# Side-chain swaps in a minibinder against LptC

The target is the LPS export ABC transporter periplasmic protein LptC, from Spirosomataceae.

Target sequence: MRLFLGLLLLGILTSCKKNGETETPFVYLGPIMTIDDLAVTYSDSGRVAVKMSTAVQEKMQNEDEYYPKAIYVNFINEDAVEYSSLRGDSGRYIKKEDHYIIMGNVFFYNREEQQSLSTNELIWNPKKKKIYTDKRVQVNTPTDQLIGNGMESDQDFSNYKFIGGITGYFKVDSLITQPDTSQSRVLN

Starting binder sequence: MPRKEIKIRVSDGVTLYLYIDDDGFLFIDIESEDGNTIEVYVTRERDDDDGSTIYIFKISSRKKQ

Predicted starting complex, target first:
């Protein structure tokens, strides 16, 4: 009887050591859910505001979402008209930041403004209705082109800012313009 | 009333407003914090196909050393 009690006490001591010192951590980094052929409608106040589709969504344990296939997003106004679209070759939703990262051949187009944005990576915050990139970005309209390294804008292109230097052009319809209005430098 | 206006932030503390007035003149208004150097190059070309004016620009900024 006492030998068995001694073995039990020794077992208890081993169990105490297991609680903190013998842990073998396993971290599962793969998805906890995979959804094929996802089509999602986001509504605000009972009106459809965003439609998103992709071939694969992977949901992670930390609530991040991975989009390893092309992602397509359409923005819908109060009249139920799709006024803007966004696409990329892949994407991620980052839960801690509450934003999407859209990657690869990113193209964002607003039909009402006839403005497009092209880049390799775009951060989209749907709650703030803002887009951002720190990559080379090209913005086009029918008459204008702007190229920069880094940009922030409202989702409807009503207010955009290039973070670094820019190059580009403006095209103005055929009216008489001043012949020698080249400006070389402005200093403060 | 400008015919065309674009707001551009070049860096922290530098904002450019580029606009074309009714007569087709290009104006560049600059709001800048002290210590920023701004370099602006503009050339003008005519599109031979339709007679349009094309303003080609390059804008950069640098903080003072």
């Amino acid at each position: 009887m006492r030998l068995f009690l001694g073995l039990l006490l020794l077992g208890i001591l081993t169990s105490c050591k297991k609680n903190g010192e013998t842990e073998t951590p396993f971290v599962y980094l793969g998805p906890i859910m995979t959804i094929d052929d996802l089509a999602v409608t986001y509504s605000d106040s009972g009106r459809v505001a965003v439609k998103m589709s992709t071939a694969v969504q992977e949901k992670m344990q930390n609530e991040d979402e991975y989009y390893p296939k092309a992602i397509y997003v359409n923005f819908i106004n109060e009249d139920a008209v799709e006024y803007s679209s966004l696409r990329g070759d892949s994407g991620r939703y980052i839960k801690k930041e509450d934003h999407y990262i859209i990657m690869g051949n990113v193209f964002f187009y607003n039909r009402e403004e006839q403005q497009s944005l092209s880049t390799n990576e775009l951060i989209w915050n749907p709650k703030k209705k803002k887009i951002y990139t720190d990559k080379r970005v090209q913005v086009n309209t029918p008459t204008d082109q702007l190229i920069g390294n880094g940009m922030e804008s409202d989702q409807d292109f009503s207010n955009y800012k290039f973070i670094g230097g820019i190059t580009g052009y403006f095209k103005v319809d055929s009216l008489i313009t001043q012949p020698d209005t080249s400006q070389s430098r402005v200093l403060n | 009333m400008p015919r065309k206006e674009i707001k551009i932030r070049v860096s922290d503390g530098v904002t450019l407003y580029l606009y074309i007035d009714d007569d087709g003149f290009l104006f560049i208004d600059i709001e800048s914090e002290d210590g920023n150097t701004i370099e602006v190059y503009v050339t003008r070309e005519r599109d031979d196909d339709d007679g349009s004016t094309i303003y080609i620009f390059k804008i950069s900024s640098r903080k003072k050393q």

All structures and binding effects described here are predicted by computation, and none is measured in a laboratory.

## 1. Position 56

The first variant swaps I to F at position 56, in binder strand 5. The starting design has no reliable pose, so the isoleucine has no known contacts.

Against the target, this makes for a better predicted binder, and the swap is kept. F56 rests against target Y169, and pairing the aromatic rings may help the binder settle.

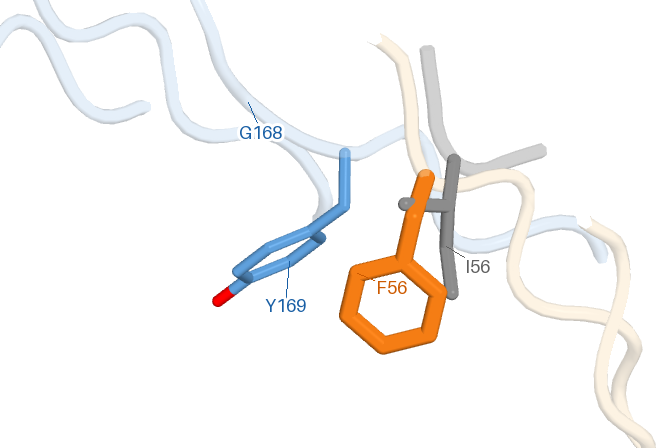
I to F at position 56 with target G168 and Y169, showing the old side chain in gray, the new one in orange and target residues in blue. Throughout, dashed lines are the polar contacts of just the one model drawn; only those that persist from model to model count as bonds in the text.

## 2. Positions 9 and 53

The swaps are R to D at position 9 and T to I at position 53. R9, in strand 1, lies against target K161 and makes a backbone hydrogen bond with F162. T53, in strand 5, bonds to the backbone of target V172.

The pair greatly improves predicted binding, and both swaps carry forward. The pose shifts, and D9 keeps the old contacts while adding a salt bridge to K161 and a backbone bond to G164. I53 retains the V172 bond. Binder K7 now meets F162 and K161, despite sharing the latter's charge. Putting an acid beside K161 plausibly helps, though neither swap is tested alone.

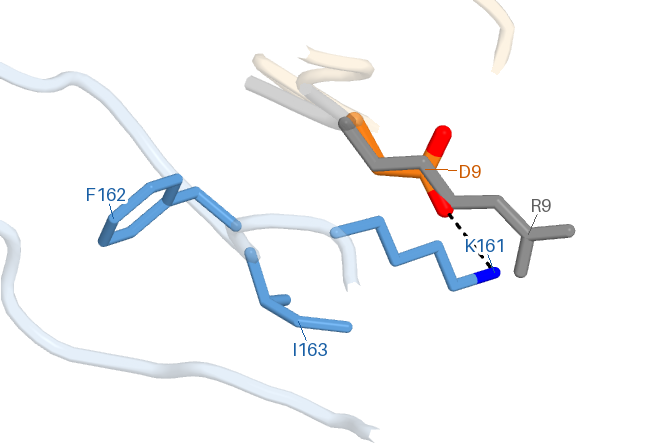
R to D at position 9 with target K161, F162 and I163, the old binder overlaid on the new pose.

## 3. Position 47

Next comes D to Q at position 47, in strand 4. The aspartate sits against target K171 and forms a salt bridge with it.

Introducing this swap sharply decreases predicted affinity, and it is dropped. No reliable pose remains. Glutamine can hydrogen-bond but is neutral, so the lost charge pairing is the likely cause.

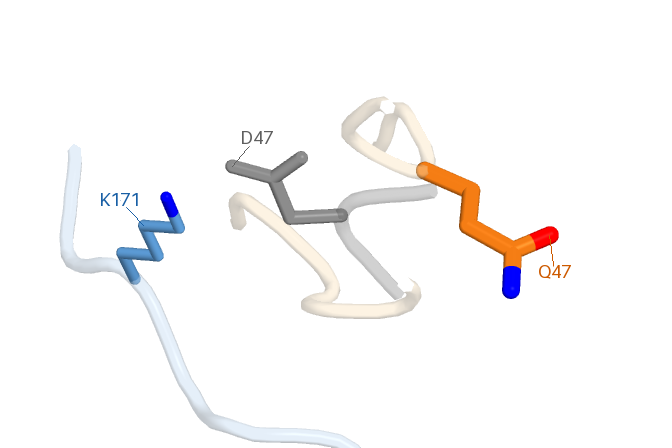
D to Q at position 47, with target K171.

## 4. Position 6

This variant swaps I to V at position 6, in strand 1. I6 nestles against the target's hydrophobic L146, F162 and F170.

The result is a worse predicted binder, and isoleucine stays. The pose shifts and V6 has no lasting target contact. Being one carbon smaller, valine may fill this patch less securely in the present design.

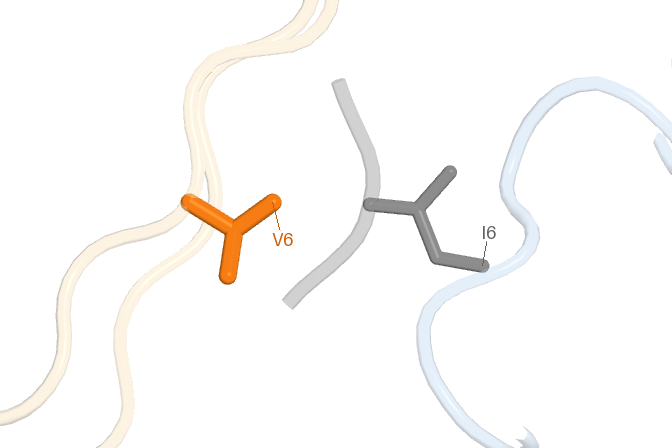
I to V at position 6, the old binder overlaid on the new pose, with no target residue near enough to draw.

## 5. Positions 7, 8, 43 and 51

The swaps are K to E at position 7, I to V at position 8, T to I at position 43 and G to N at position 51. K7 lies against the like-charged target K161 and bonds to the F162 backbone, while I8 contacts target F162 and I166. T43 has no stable contact, and G51 grazes target S174.

Together they improve modelled binding, and all four join the best design so far. E7 keeps its predecessor's contacts without the repulsion, and the other three positions touch what they did before. Binder R3 takes over from K4 in engaging target T143 and D144. Relieving the charge clash is a reasonable explanation, but no swap is isolated.

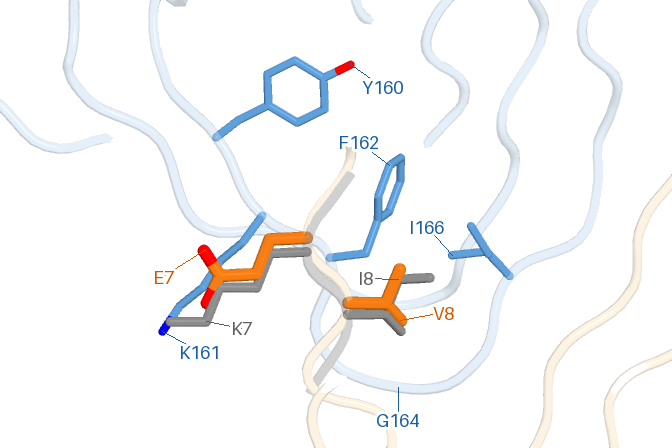
I to V at position 8 and K to E at position 7, with target Y160, K161, F162, G164 and I166.

## 6. Positions 3, 23, 24 and 44

Here we have R to W at position 3, D to L at position 23, G to Y at position 24 and R to S at position 44. R3, in a loop, forms a salt bridge with target D144, hydrogen-bonds to T143 and the K171 backbone, and contacts F170. The others only brush the target: D23 at I176 and T177, G24 at V172 and I176, and R44 at T181.

Introducing these swaps greatly lowers expected affinity, and none is kept. The variant has no dependable pose. Tryptophan cannot replace the salt bridge, and tyrosine may be too bulky for the glycine site, but the blame cannot be assigned.

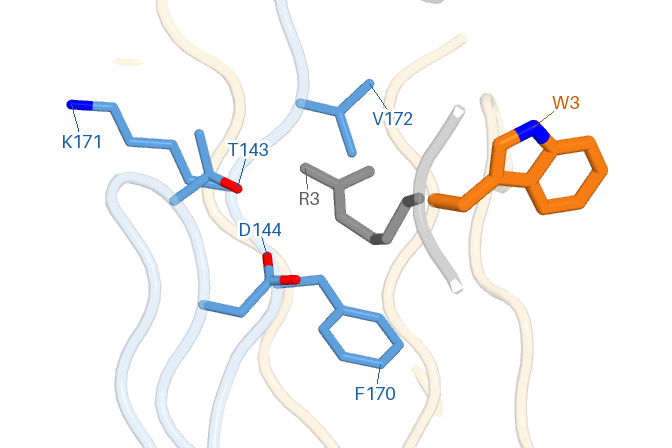
R to W at position 3 with target T143, D144, F170, K171 and V172, the variant overlaid on the earlier pose.

## 7. Positions 6 and 32

I to V at position 6 returns, with S to A at position 32. I6 now contacts target Y160 as well as L146, F162 and F170. S32, in strand 3, has no lasting contact.

This makes for an essentially unchanged binder in the predictions, and neither swap is adopted. V6 loses Y160 but holds the rest, A32 stays off the target, and binder R3 lets go of T143 and D144. Compared with variant 4, this suggests that the cost of valine depends on the surrounding sequence.

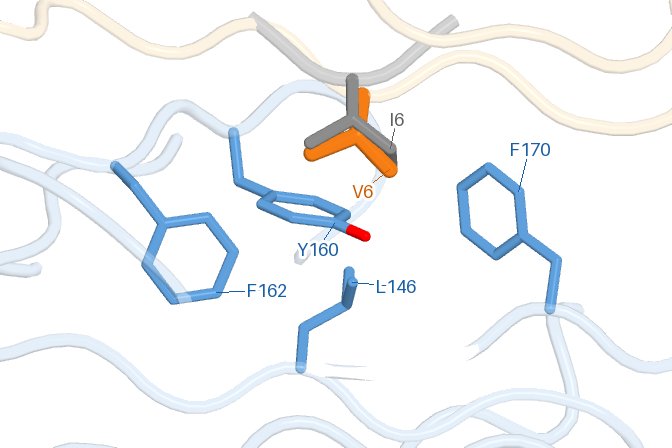
I to V at position 6, with target L146, Y160, F162 and F170.

## 8. Position 24

The only swap is G to N at position 24, in strand 3, where glycine skims target V172 and I176.

It severely impairs predicted binding and is discarded. The binder adopts a different pose, with N24 lying against V172 and bonding to its backbone. New contacts need not mean a better complex. The earlier arrangement may rely on glycine's small size or backbone freedom, which would also fit the tyrosine in variant 6.

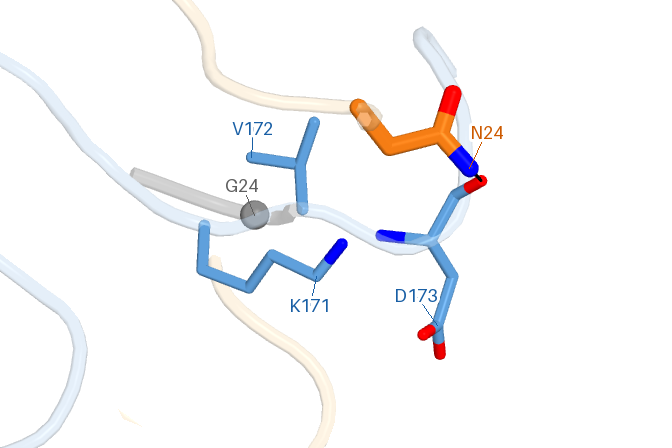
G to N at position 24 with target K171, V172 and D173, the old binder overlaid on the new pose.

## 9. Positions 3 and 24

This variant combines R to K at position 3 with G to N at position 24. R3 engages target T143, D144, F170 and K171, and G24 lightly touches V172 and I176.

Introducing the pair cuts computed affinity steeply, and both are dropped. The pose again differs, with N24 on V172 and K3 making no stable contact. Since the asparagine alone does comparable harm, we learn little about lysine.

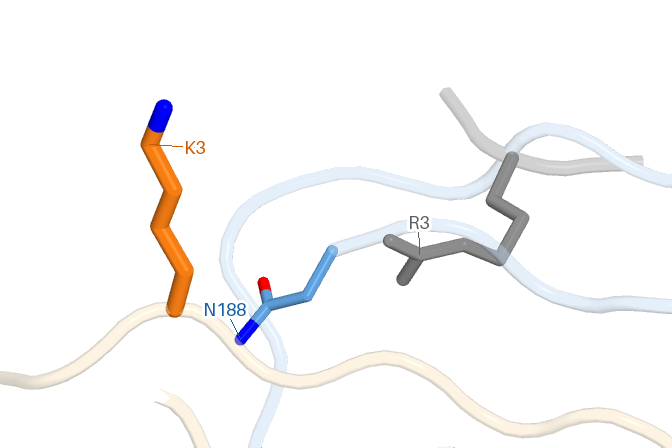
R to K at position 3 with target N188, the old binder overlaid on the new pose.

## 10. Positions 4, 7, 9 and 56

The swaps are K to R at position 4, E to D at position 7, D to N at position 9 and F to W at position 56. K4 forms a salt bridge with target E113 and bonds to the S158 backbone. E7 and D9 lie against target K161 and bond to the F162 backbone, with D9 also reaching I163 and G164. F56 rests on target Y169.

These make for a much worse predicted binder and are not kept. In a different pose, R4 pairs with target D144 while D7, N9 and W56 lose steady contact. Each swap looks conservative, but losing D9's salt bridge to K161 or enlarging the ring at 56 could upset the fit.

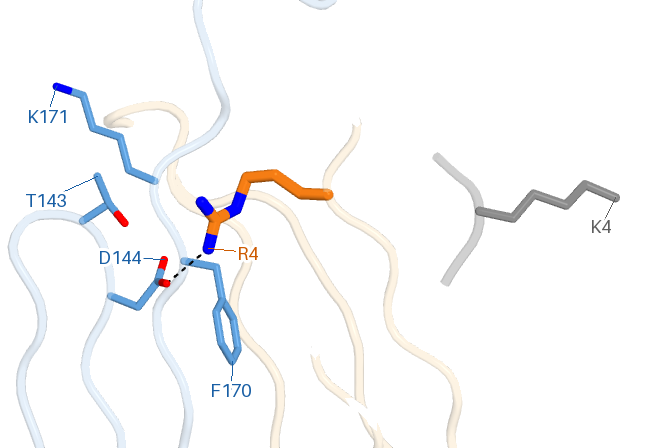
K to R at position 4 with target T143, D144, F170 and K171, the old binder overlaid on the new pose.

## 11. Positions 7, 8, 9 and 44

Next are E to T at position 7, V to Y at position 8, D to W at position 9 and R to W at position 44. E7 and D9 flank target K161, V8 contacts F162 and I166, and R44 grazes T181.

The combination badly weakens modelled binding and is set aside. No reliable pose emerges. Removing both acids beside K161 while adding large rings probably disrupts strand 1's fit, though the effects cannot be separated.

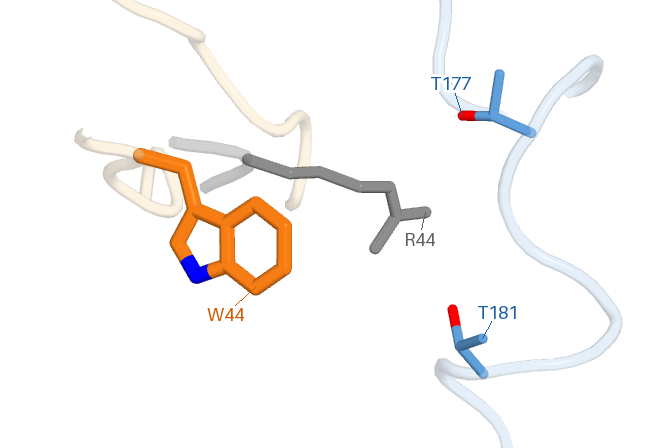
R to W at position 44 with target T177 and T181, the variant overlaid on the earlier pose.

## 12. Position 57

Consider F to I at position 57, in strand 5. F57 contacts target L146 and the stretch from I166 to F170, and bonds to the G168 backbone.

Introducing isoleucine leaves predicted affinity about the same, and phenylalanine stays. I57 keeps I166, F170 and G168, including the backbone bond, but loses L146, T167 and Y169. Binder I6 also loses target Y160. The remaining hydrophobic contact and strand pairing apparently suffice.

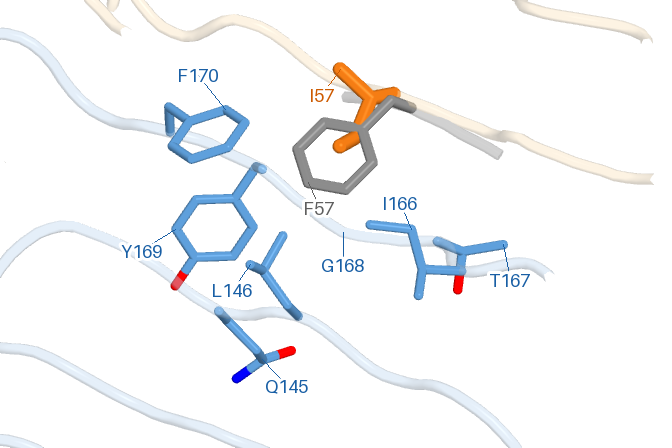
F to I at position 57, with target Q145, L146, I166, T167, G168, Y169 and F170.

## 13. Positions 7, 10, 18 and 52

The swaps are E to W at position 7, V to N at position 10, L to I at position 18 and S to Y at position 52. E7 meets target K161 and F162, and V10 brushes G164 and G165. L18 lies against target F170, and S52 against K171.

They make for a far poorer predicted binder, and all are dropped. The variant lacks a dependable pose. Large rings beside the target's lysines may crowd the interface, but no single cause is established.

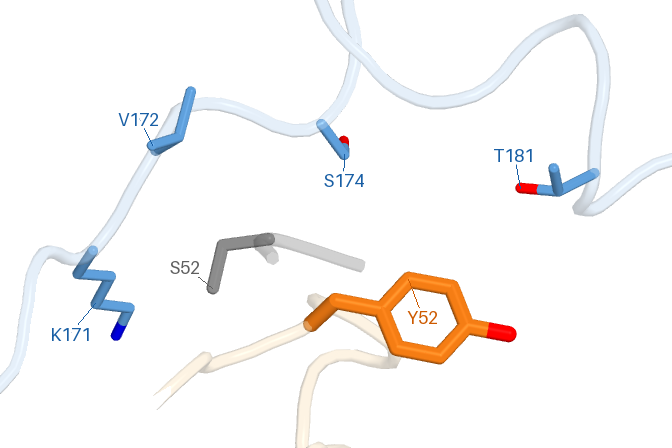
S to Y at position 52 with target K171, V172, S174 and T181, the variant overlaid on the earlier pose.

## 14. Positions 3, 47, 51 and 55

Here the swaps are R to K at position 3, D to E at position 47, N to T at position 51 and Y to E at position 55. R3 and D47 form salt bridges with target D144 and K171, respectively, and N51 grazes S174. Y55 covers target V172 and bonds to the F170 backbone.

The set strongly impairs expected binding and is not adopted. No pose can be trusted. Charge is preserved at 3 and 47, though geometry changes, and an acid beside the nonpolar V172 is another suspect.

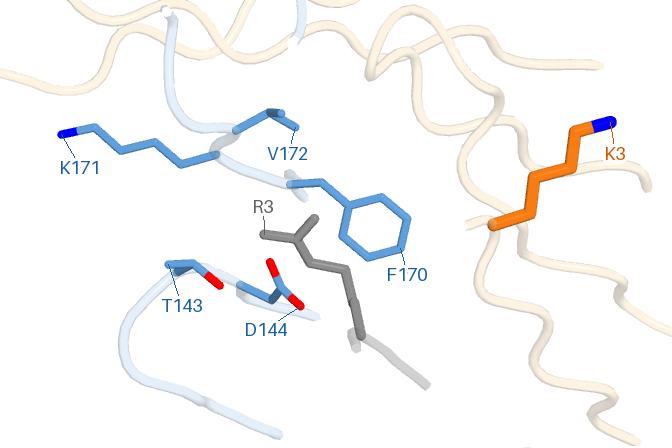
R to K at position 3 with target T143, D144, F170, K171 and V172, the variant overlaid on the earlier pose.

## 15. Position 59

This variant swaps I to V at position 59, in strand 5. I59 lies against target I166 and bonds to its backbone.

Introducing valine leaves computed affinity essentially unchanged, and isoleucine is retained. V59 makes the same contacts, presumably because both side chains are hydrophobic and suit a strand.

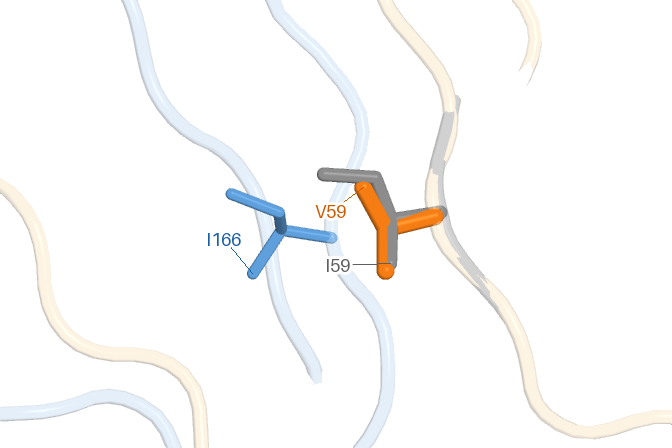
I to V at position 59, with target I166.

## 16. Positions 18, 54, 58 and 59

The swaps are L to N at position 18, I to F at position 54, K to Y at position 58 and I to Y at position 59. L18 contacts target F170, I54 contacts Y169 and K171, K58 contacts T167, and I59 pairs with I166.

These make for a much weaker predicted binder, and none carries forward. In a different pose, F54 meets target D144, L146 and F170, Y58 meets N188, N18 skims S184 and Y59 has no stable contact. Added bulk along strand 5, or a polar residue facing F170, could be responsible.

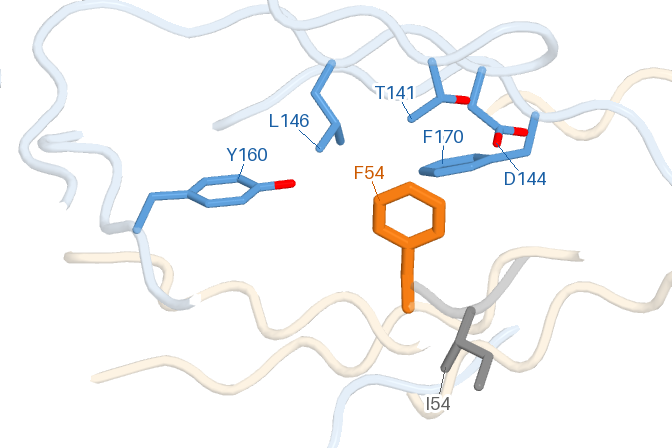
I to F at position 54 with target T141, D144, L146, Y160 and F170, the old binder overlaid on the new pose.

## The best design and what the target favors

The best design overall is variant 5, which accumulates the swaps from variants 1, 2 and 5. It is predicted to bind far better than the start, with a confidently modelled interface.

Final binder sequence: MPRKEIEVDVSDGVTLYLYIDDDGFLFIDIESEDGNTIEVYVIRERDDDDNSIIYFFKISSRKKQ

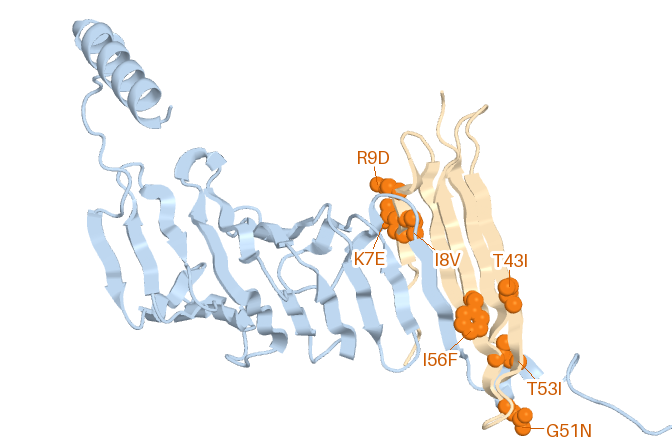
The whole final complex, with the target in pale blue, the binder in pale orange and side chains that differ from the start as orange spheres.

The predictions favor a binder that pairs backbones with the target along two strands. Binder positions 7 and 9 bond to the target's F162–G164 stretch, and positions 53, 55, 57 and 59 to its I166–V172 stretch.

They also favor hydrophobic cover for target L146, F162, I166, F170 and V172, supplied by binder I6, V8, L18, I20, L26, Y55, F57 and I59. Phenylalanine at 56 suits target Y169. Isoleucine at 57 and valine at 59 are tolerated, while isoleucine is the safer choice at 6.

Around this patch, the models favor complementary charges: binder E7 and D9 beside target K161, and D47 and D50 beside K171. Binder R3 and K4 meet target D144 and E113, although the R3 salt bridge can be lost at little predicted cost.

The clearest things to avoid are neutralizing D47 and replacing G24. Positive charge beside target K161 and clusters of new bulky rings along the pairing strands also look unfavorable, though that evidence comes only from combined swaps.